# Substitutions at the interface of a minibinder with an archaeal SRPBCC protein

The binder covered an exposed β-strand of its target, an archaeal SRPBCC family protein, together with a neighbouring loop and helix. This surface offered backbone groups for strand pairing and aromatic side chains for packing. All structures and binding effects described here were predicted by computer, and none was measured experimentally.

Target sequence: MQDPNPLPWGAQDRFQAHFVVQQEIGNDTESWRLRRVARTRLKTTGHFGSKKIIGVTWEGGKLAEDLNADSSLNEMIASQSVNDATIFVDPTDNGIRIYGKWKNSYDFGITKELFDIYNNIAGYIKKIN

Starting binder, 79 residues: QKRRRFRVEVNGNVVVDDDFGIPFKDTSKASKRARKAIRRLSEIVRDTKLNFFFVHVFLVAKTDDGGERSYKFRVIIRQ

Modelled complex:
């Protein structure tokens, strides 16, 4: 886990990006939604302020089961900071969103590597029956 | 050589639409932050096959009067 510096309220811009996969709306049941819920669970080791990710699993429905089977993707996630490796997937009115924690910075700055992770997750979302 | 095209909405208002020649409009300080976010996204997605249709970028920015203002950018990215 990255050691967070406390920020004064309102001192810096905060960004959160939702990457949305559009899905057909006419099959919007609770079962359909629960199958498409997933979030990472991180196993870490290390000293205070210097945590390292040693394992990534997914918790949720069918999507989480499919993501758990992809060791290459989960190794890519394990190479991220603890903050960036915290990933959520859930349905919204606009489709299925993939997102992470709020970023406290002056500018939005998703990395290419994190974007590629999100794009891979989106591919799994498109495949779910 | 493929070129990505963008449609960008800020709080529901179209501010960029490459298909209709609507350029980005710089109407506020939040527009500077939005423009930077969109530029970053355009750089990253240039050579990637996308599996999603759009990105909502939520910005919470401190205003000149010490309050906060929320903005939602909807970035639709084509080819």
């Amino acid at each position: 886990m990255q050691d967070p510096n406390p920020l004064p309220w309102g001192a810096q811009d905060r960004f959160q990006a939702h990457f949305v996969v559009q899905q057909e709306i006419g099959n919007d049941t609770e079962s359909w939604r629960l199958r498409r819920v997933a979030r990472t669970r991180l196993k870490t080791t290390g000293h205070f302020g210097s945590k390292k990710i040693i394992g990534v699993t997914w918790e949720g429905g069918k999507l989480a089961e499919d993501l758990n089977a992809d060791s290459s993707l989960n190794e890519m996630i394990a190479s991220q900071s603890v903050n960036d490796a915290t990933i959520f997937v859930d349905p919204t009115d606009n489709g299925i969103r993939i997102y992470g924690k709020w970023k406290n910075s002056y500018d939005f700055g998703i990395t290419k590597e994190l974007f590629d992770i999100y794009n891979n997750i989106a591919g799994y979302i498109k495949k779910i029956n | 050589q493929k070129r990505r095209r963008f449609r960008v909405e800020v709080n529901g208002n179209v501010v960029v639409d490459d298909d209709f020649g609507i350029p980005f409009k710089d109407t506020s300080k939040a527009s500077k932050r939005a423009r930077k976010a969109i530029r970053r996204l355009s750089e990253i997605v240039r050579d990637t096959k996308l599996n999603f249709f759009f990105v909502h970028v939520f910005l919470v920015a401190k205003t000149d009067d010490g309050g906060e203002r929320s903005y939602k950018f909807r970035v639709i990215i084509r080819q």

The binder's third strand paired with the target strand from R14 to V20. Its first helix lay against target F108 and F115, and the connecting loop reached target N119. Each step introduced substitutions into the best binder so far, called the parent.

## Step 1: K49->P and A61->L

With K49->P and A61->L, the design matched the parent in silico, and neither was kept. Proline preserved the backbone hydrogen bond to target N119, suggesting that the lysine side chain mattered little. L61 packed against target D13, but binder L59 lost that contact.

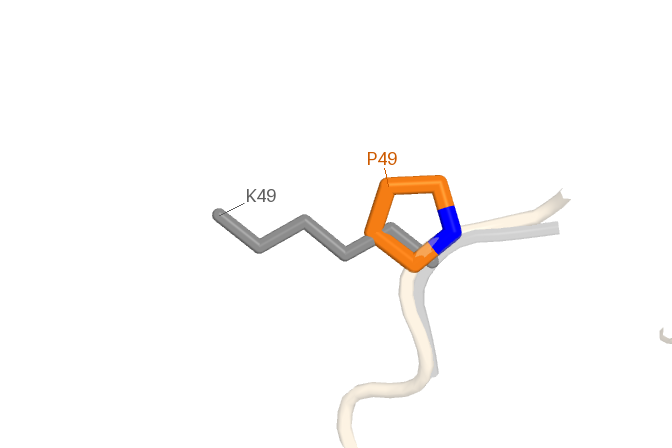
K49->P, with the old side chain gray and the new orange; target residues, blue in close-ups, are too distant to appear. Only one of the repeated predictions is pictured each time, with dashes for its possible hydrogen bonds; the text follows the consensus of the predictions, so the two can differ.

## Step 2: A37->K and V55->T

The A37->K and V55->T variant greatly underperformed in silico, yielding no reliable complex. The original residues had packed against target F108 and F19, respectively, so charge or polarity beside these rings may have been unfavorable.

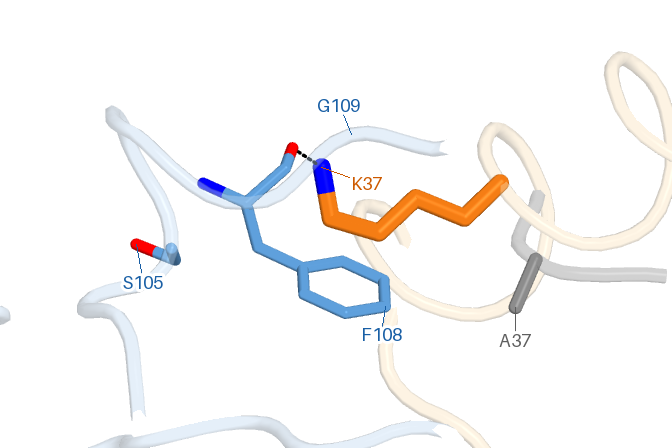
A37->K near target S105, F108 and G109.

## Step 3: R40->Y, F58->I and L59->R

Combining R40->Y, F58->I and L59->R underperformed in silico. Y40 retained the contacts with target F108 and I110, and R59 formed a salt bridge with target D13. However, the binder shifted, and the smaller I58 no longer packed on target H18.

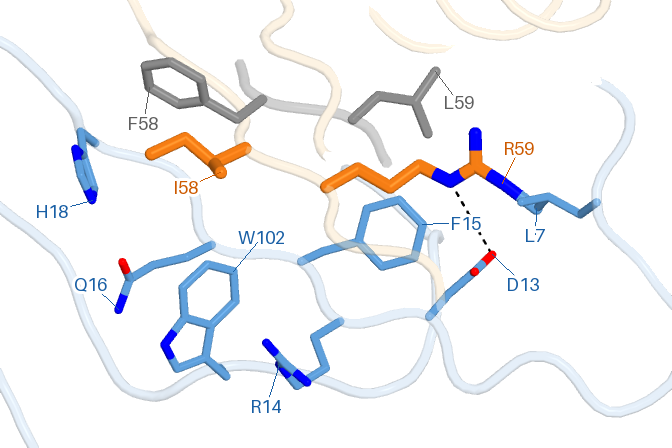
F58->I and L59->R among target D13, F15, H18 and W102.

## Step 4: N51->I and V55->P

N51->I with V55->P underperformed the parent in silico. Isoleucine lost asparagine's side-chain hydrogen bond to target N119 and its packing along that helix. Proline, generally ill-suited to strands, left target F19 for Q22 as the binder shifted.

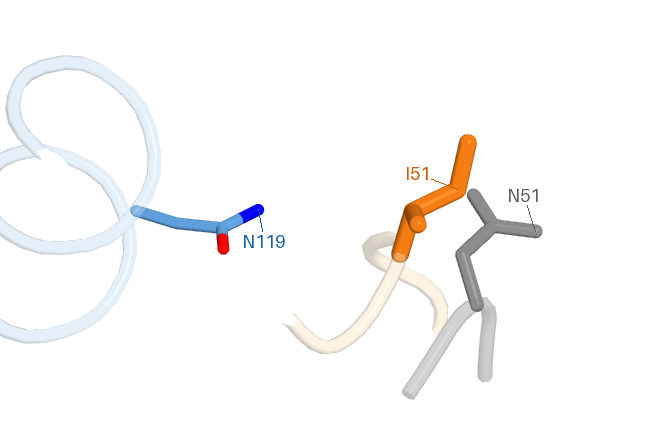
N51->I beside target N119, with the old binder overlaid on the new pose.

## Step 5: L50->Y and E68->Q

The design carrying L50->Y and E68->Q underperformed in silico. Leucine had packed on target F115, which tyrosine only grazed, and binder R40 and L41 lost contact with target F108. Position 68 stayed peripheral, making the loop substitution the likelier cause.

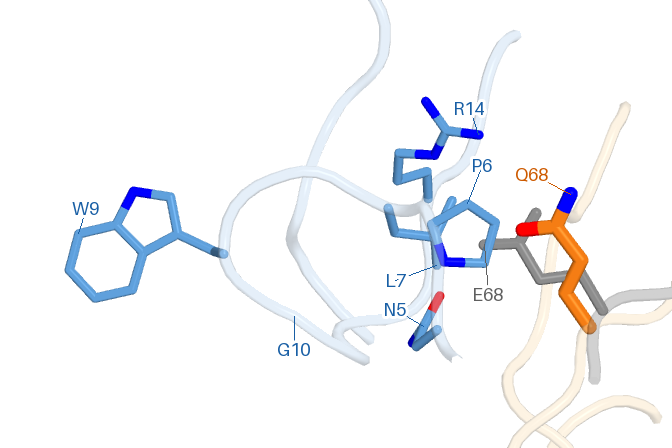
E68->Q near target L7 and R14.

## Step 6: R33->Q, R40->N and L50->F

Together, R33->Q, R40->N and L50->F underperformed in silico. Neutral Q33 gave up the salt bridge to target D13 and the hydrogen bond to Y106. The shorter N40 still bonded to the target I110 backbone but no longer packed on F108. F50 maintained contact with target F115.

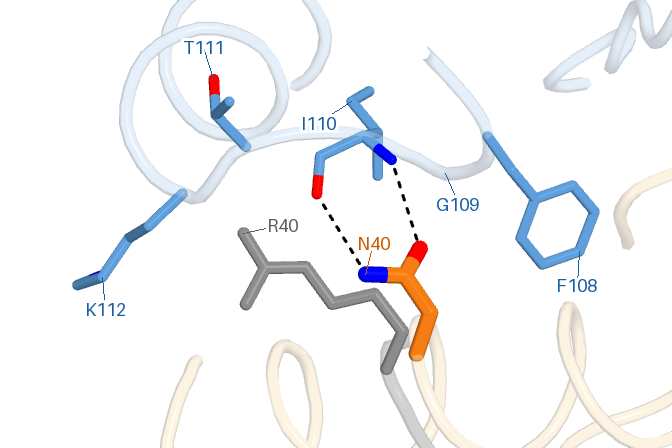
R40->N beside target F108, G109 and I110.

## Step 7: A37->K, I44->A and F58->L

A37->K, I44->A and F58->L underperformed by a wide margin in silico. K37 reached target F15 and S105, while binder R40 and L41 came away from F108, possibly displaced by the long lysine. Alanine scarcely reached target I110, K112 and F115, against which I44 had packed. L58 kept phenylalanine's contacts.

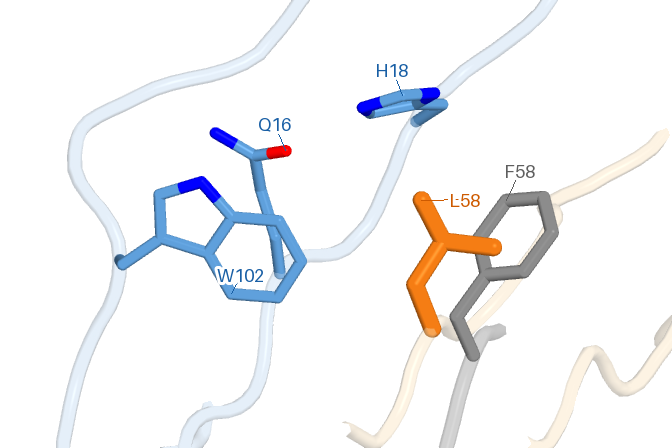
F58->L beside target Q16, H18 and W102.

## Step 8: R40->V, F52->Y and V60->H

The combination of R40->V, F52->Y and V60->H severely underperformed in silico, with no dependable pose. F52 had sat among target F19, V21 and F115, a nonpolar site that might resist a hydroxyl. Shortening R40 beside target F108 or enlarging V60 beside W102 could also have contributed.

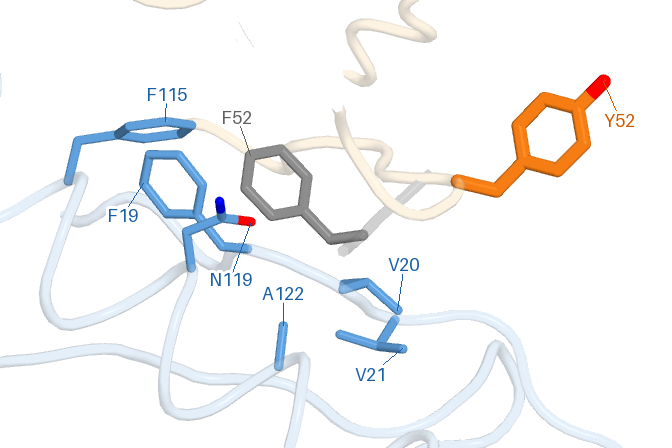
F52->Y among target F19, V21 and F115.

## Step 9: F52->L, F54->L and L59->I

Though chemically conservative, F52->L, F54->L and L59->I greatly underperformed in silico. L52 traded target V21 for A122, L54 retained V20, and I59 lost D13. These modest changes did not explain so large a decline, although leucine may have filled the aromatic sites less completely.

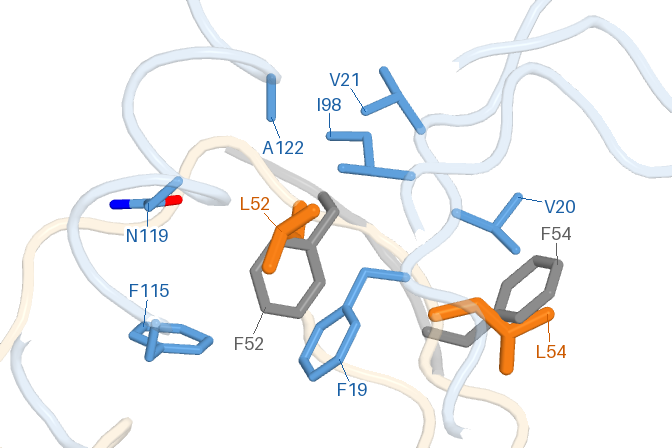
F52->L and F54->L near target F19, V20, V21 and F115.

## Step 10: I44->Q and N51->T

Pairing I44->Q with N51->T underperformed in silico. Q44 bonded to the target I110 backbone but left K112 and F115. Threonine still hydrogen-bonded to target N119, yet lacked asparagine's packing along the helix. The binder shifted, and its F52 lost target F19.

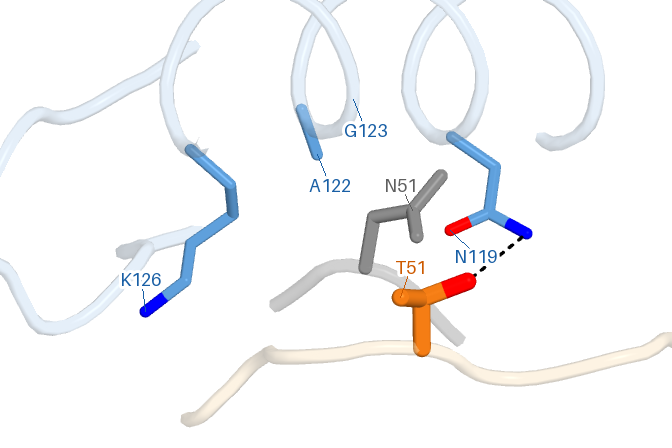
N51->T near target N119, A122, G123 and K126.

## Step 11: V45->I, L50->A and F53->Y

The V45->I, L50->A and F53->Y design underperformed in silico. I45 stayed on target F115, whereas the small A50 lost it. In a shifted pose, Y53 exchanged strand pairing with target V20 for a backbone bond to K126, and binder R33 lost its salt bridge.

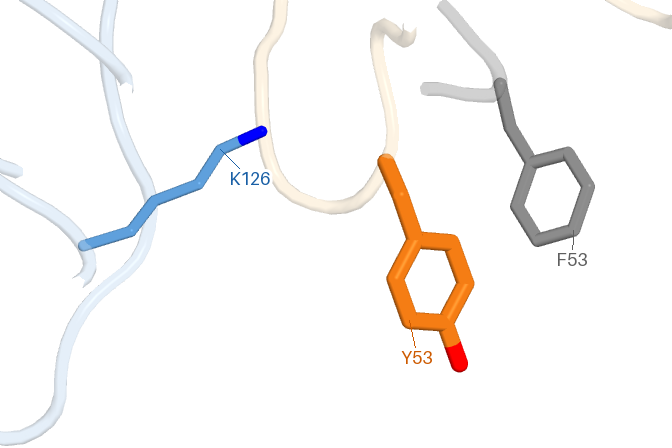
F53->Y near target K126, with the old binder overlaid on the new pose.

## Step 12: H56->E and V60->Q

H56->E and V60->Q outperformed the parent in silico, and both were carried forward. Each strand position kept its backbone pairing while adding a polar contact: E56 formed a salt bridge with target R97, and Q60 a further hydrogen bond with R14. Complementing these arginines plausibly helped, though neither substitution was tested alone.

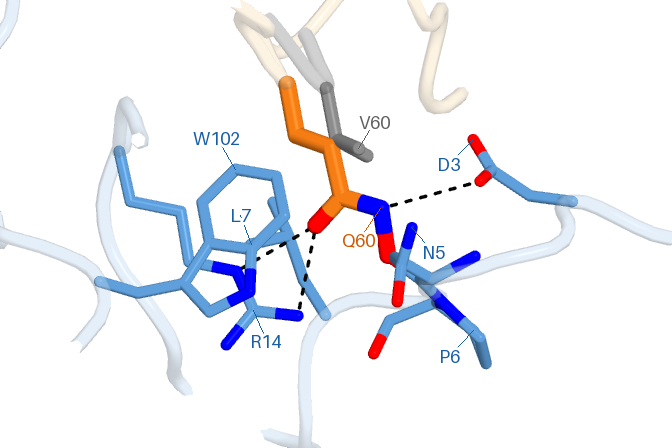
V60->Q among target L7, R14 and W102.

## Step 13: T48->N and N51->L

Against the new parent, T48->N with N51->L greatly underperformed in silico. N48 remained on target F115 but lost threonine's hydrogen bond to K112. L51 held no stable contact, so the hydrogen bonds and packing that asparagine had made on the target helix disappeared.

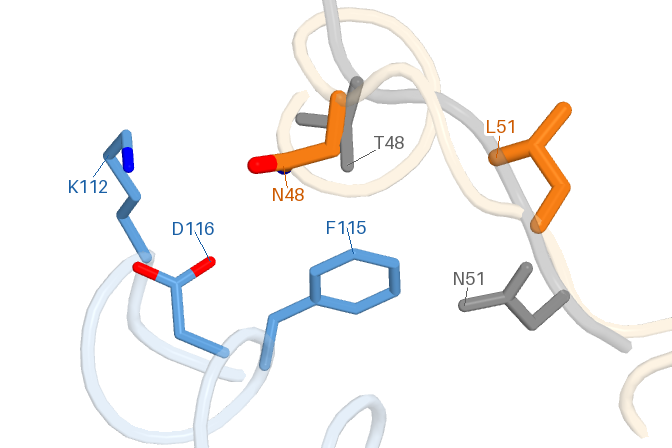
T48->N and N51->L near target K112, F115 and D116, with the old binder overlaid on the new pose.

## Step 14: A37->I, I44->Q and L59->F

A37->I, I44->Q and L59->F outperformed the parent in silico and replaced it. I37 and F59 offered larger nonpolar surfaces to target F108 and F15, respectively. Q44 added hydrogen bonds to target I110 and K112 while, unlike in step 10, preserving the packing on K112 and F115. Its effect may therefore have depended on the accompanying residues.

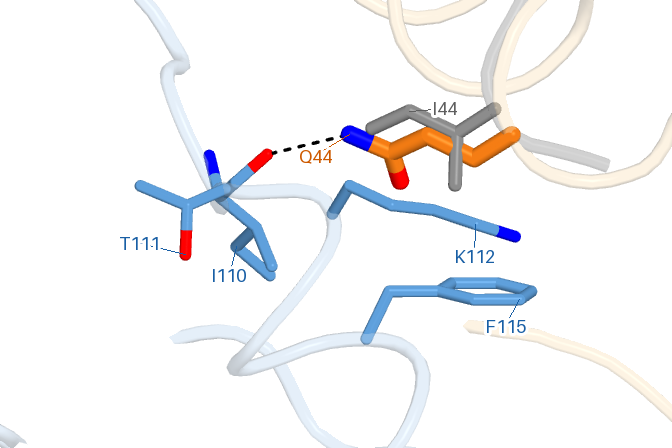
I44->Q beside target I110, K112 and F115.

## Step 15: N51->F and F54->M

Introducing N51->F and F54->M greatly underperformed in silico. F51 packed along the target helix but lacked the side-chain hydrogen bond to N119, suggesting that bulk could not replace the amide. M54 retained target V20 and reached N94, while binder Q44 lost K112.

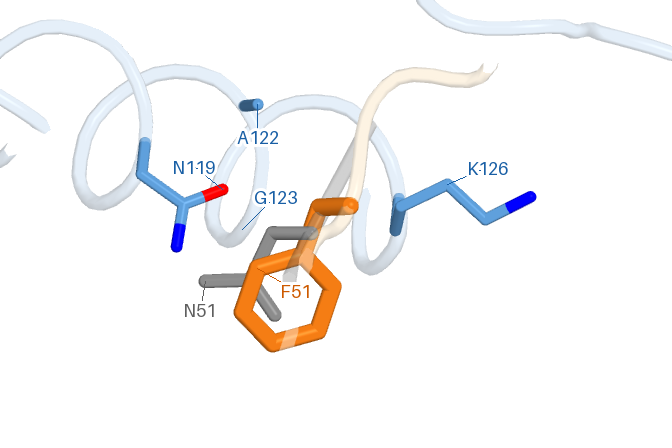
N51->F against target N119, A122, G123 and K126.

## Step 16: A34->L, I37->A and K49->P

A34->L, I37->A and K49->P fell far short, underperforming the parent in silico. Position 34 remained off the interface, A37 still touched target F108, and P49 kept its backbone bond to N119. Binder Q44 lost target K112, but the contacts did not fully account for the decline.

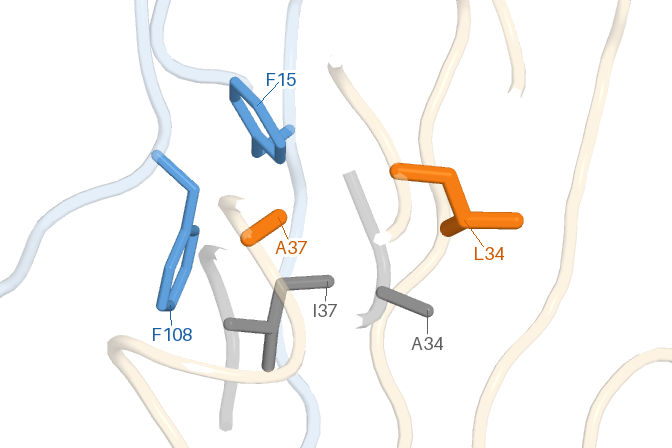
I37->A and A34->L near target F15 and F108, with the old binder overlaid on the new pose.

## Step 17: L41->D, E56->F and F58->Y

With L41->D, E56->F and F58->Y, the design greatly underperformed in silico and gave no credible complex. Aspartate put a charge where leucine had packed on target F108, probably at a cost. The other substitutions altered strand positions facing target H18 and W102, and their effects could not be separated.

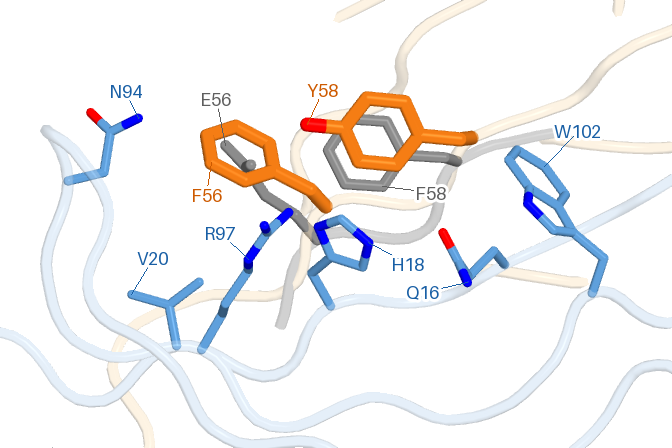
F58->Y and E56->F near target H18, R97 and W102.

## Step 18: L41->F, F52->M and F53->I

L41->F, F52->M and F53->I underperformed heavily in silico. The bulkier F41 left target F108 for A17 and F19. M52 lost target F115, as did binder Q44, while I53 preserved its contacts. Poorer packing around F108 and F115 offered a plausible explanation.

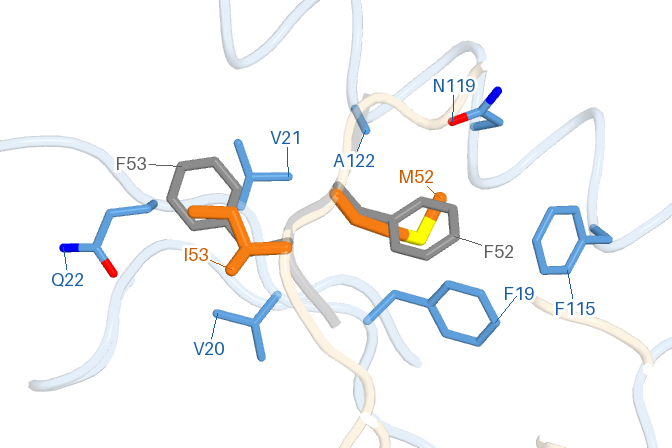
F52->M and F53->I near target F19, V20, Q22 and F115.

## The resulting design

The best design came from step 14 and carried A37->I, I44->Q, H56->E, L59->F and V60->Q. It far outperformed the starting binder in silico, with a confidently predicted interface.

Final binder: QKRRRFRVEVNGNVVVDDDFGIPFKDTSKASKRARKIIRRLSEQVRDTKLNFFFVEVFFQAKTDDGGERSYKFRVIIRQ

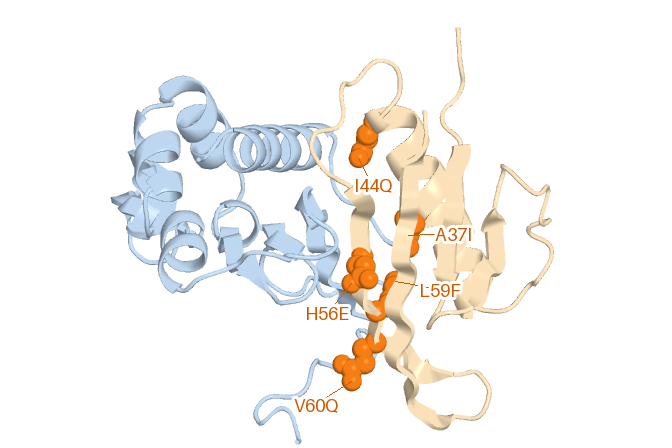
The final complex, with the target pale blue, the binder pale orange and substituted side chains as orange spheres.

## What the predictions favored

The predictions favored unbroken backbone pairing of binder positions 53, 54, 56, 58 and 60 with target V20, H18, Q16 and R14. This strand carried nonpolar V55 against target F19, and phenylalanines at 58 and 59 against target W102 and F15. Polar E56 and Q60 were favored as a pair, although the salt bridge to target R97 was absent from the final model.

On the binder helix, the preferred arrangement placed aliphatic I37 and L41, along with R40, against target F108. Q44 bonded to the target I110 backbone, while R33 and K36 complemented target D13 and D107. In the loop, the predictions favored L50 against target F115, the aromatic F52 between target F19 and F115, and the amide of N51 at target N119. Every design replacing one of these loop residues underperformed in silico.

Because substitutions always came in groups, individual effects remained inferences. Within that limit, the predictions argued against charge at binder positions 37 and 41, alanine at 44, proline or threonine at 55, and nonpolar replacements for N51.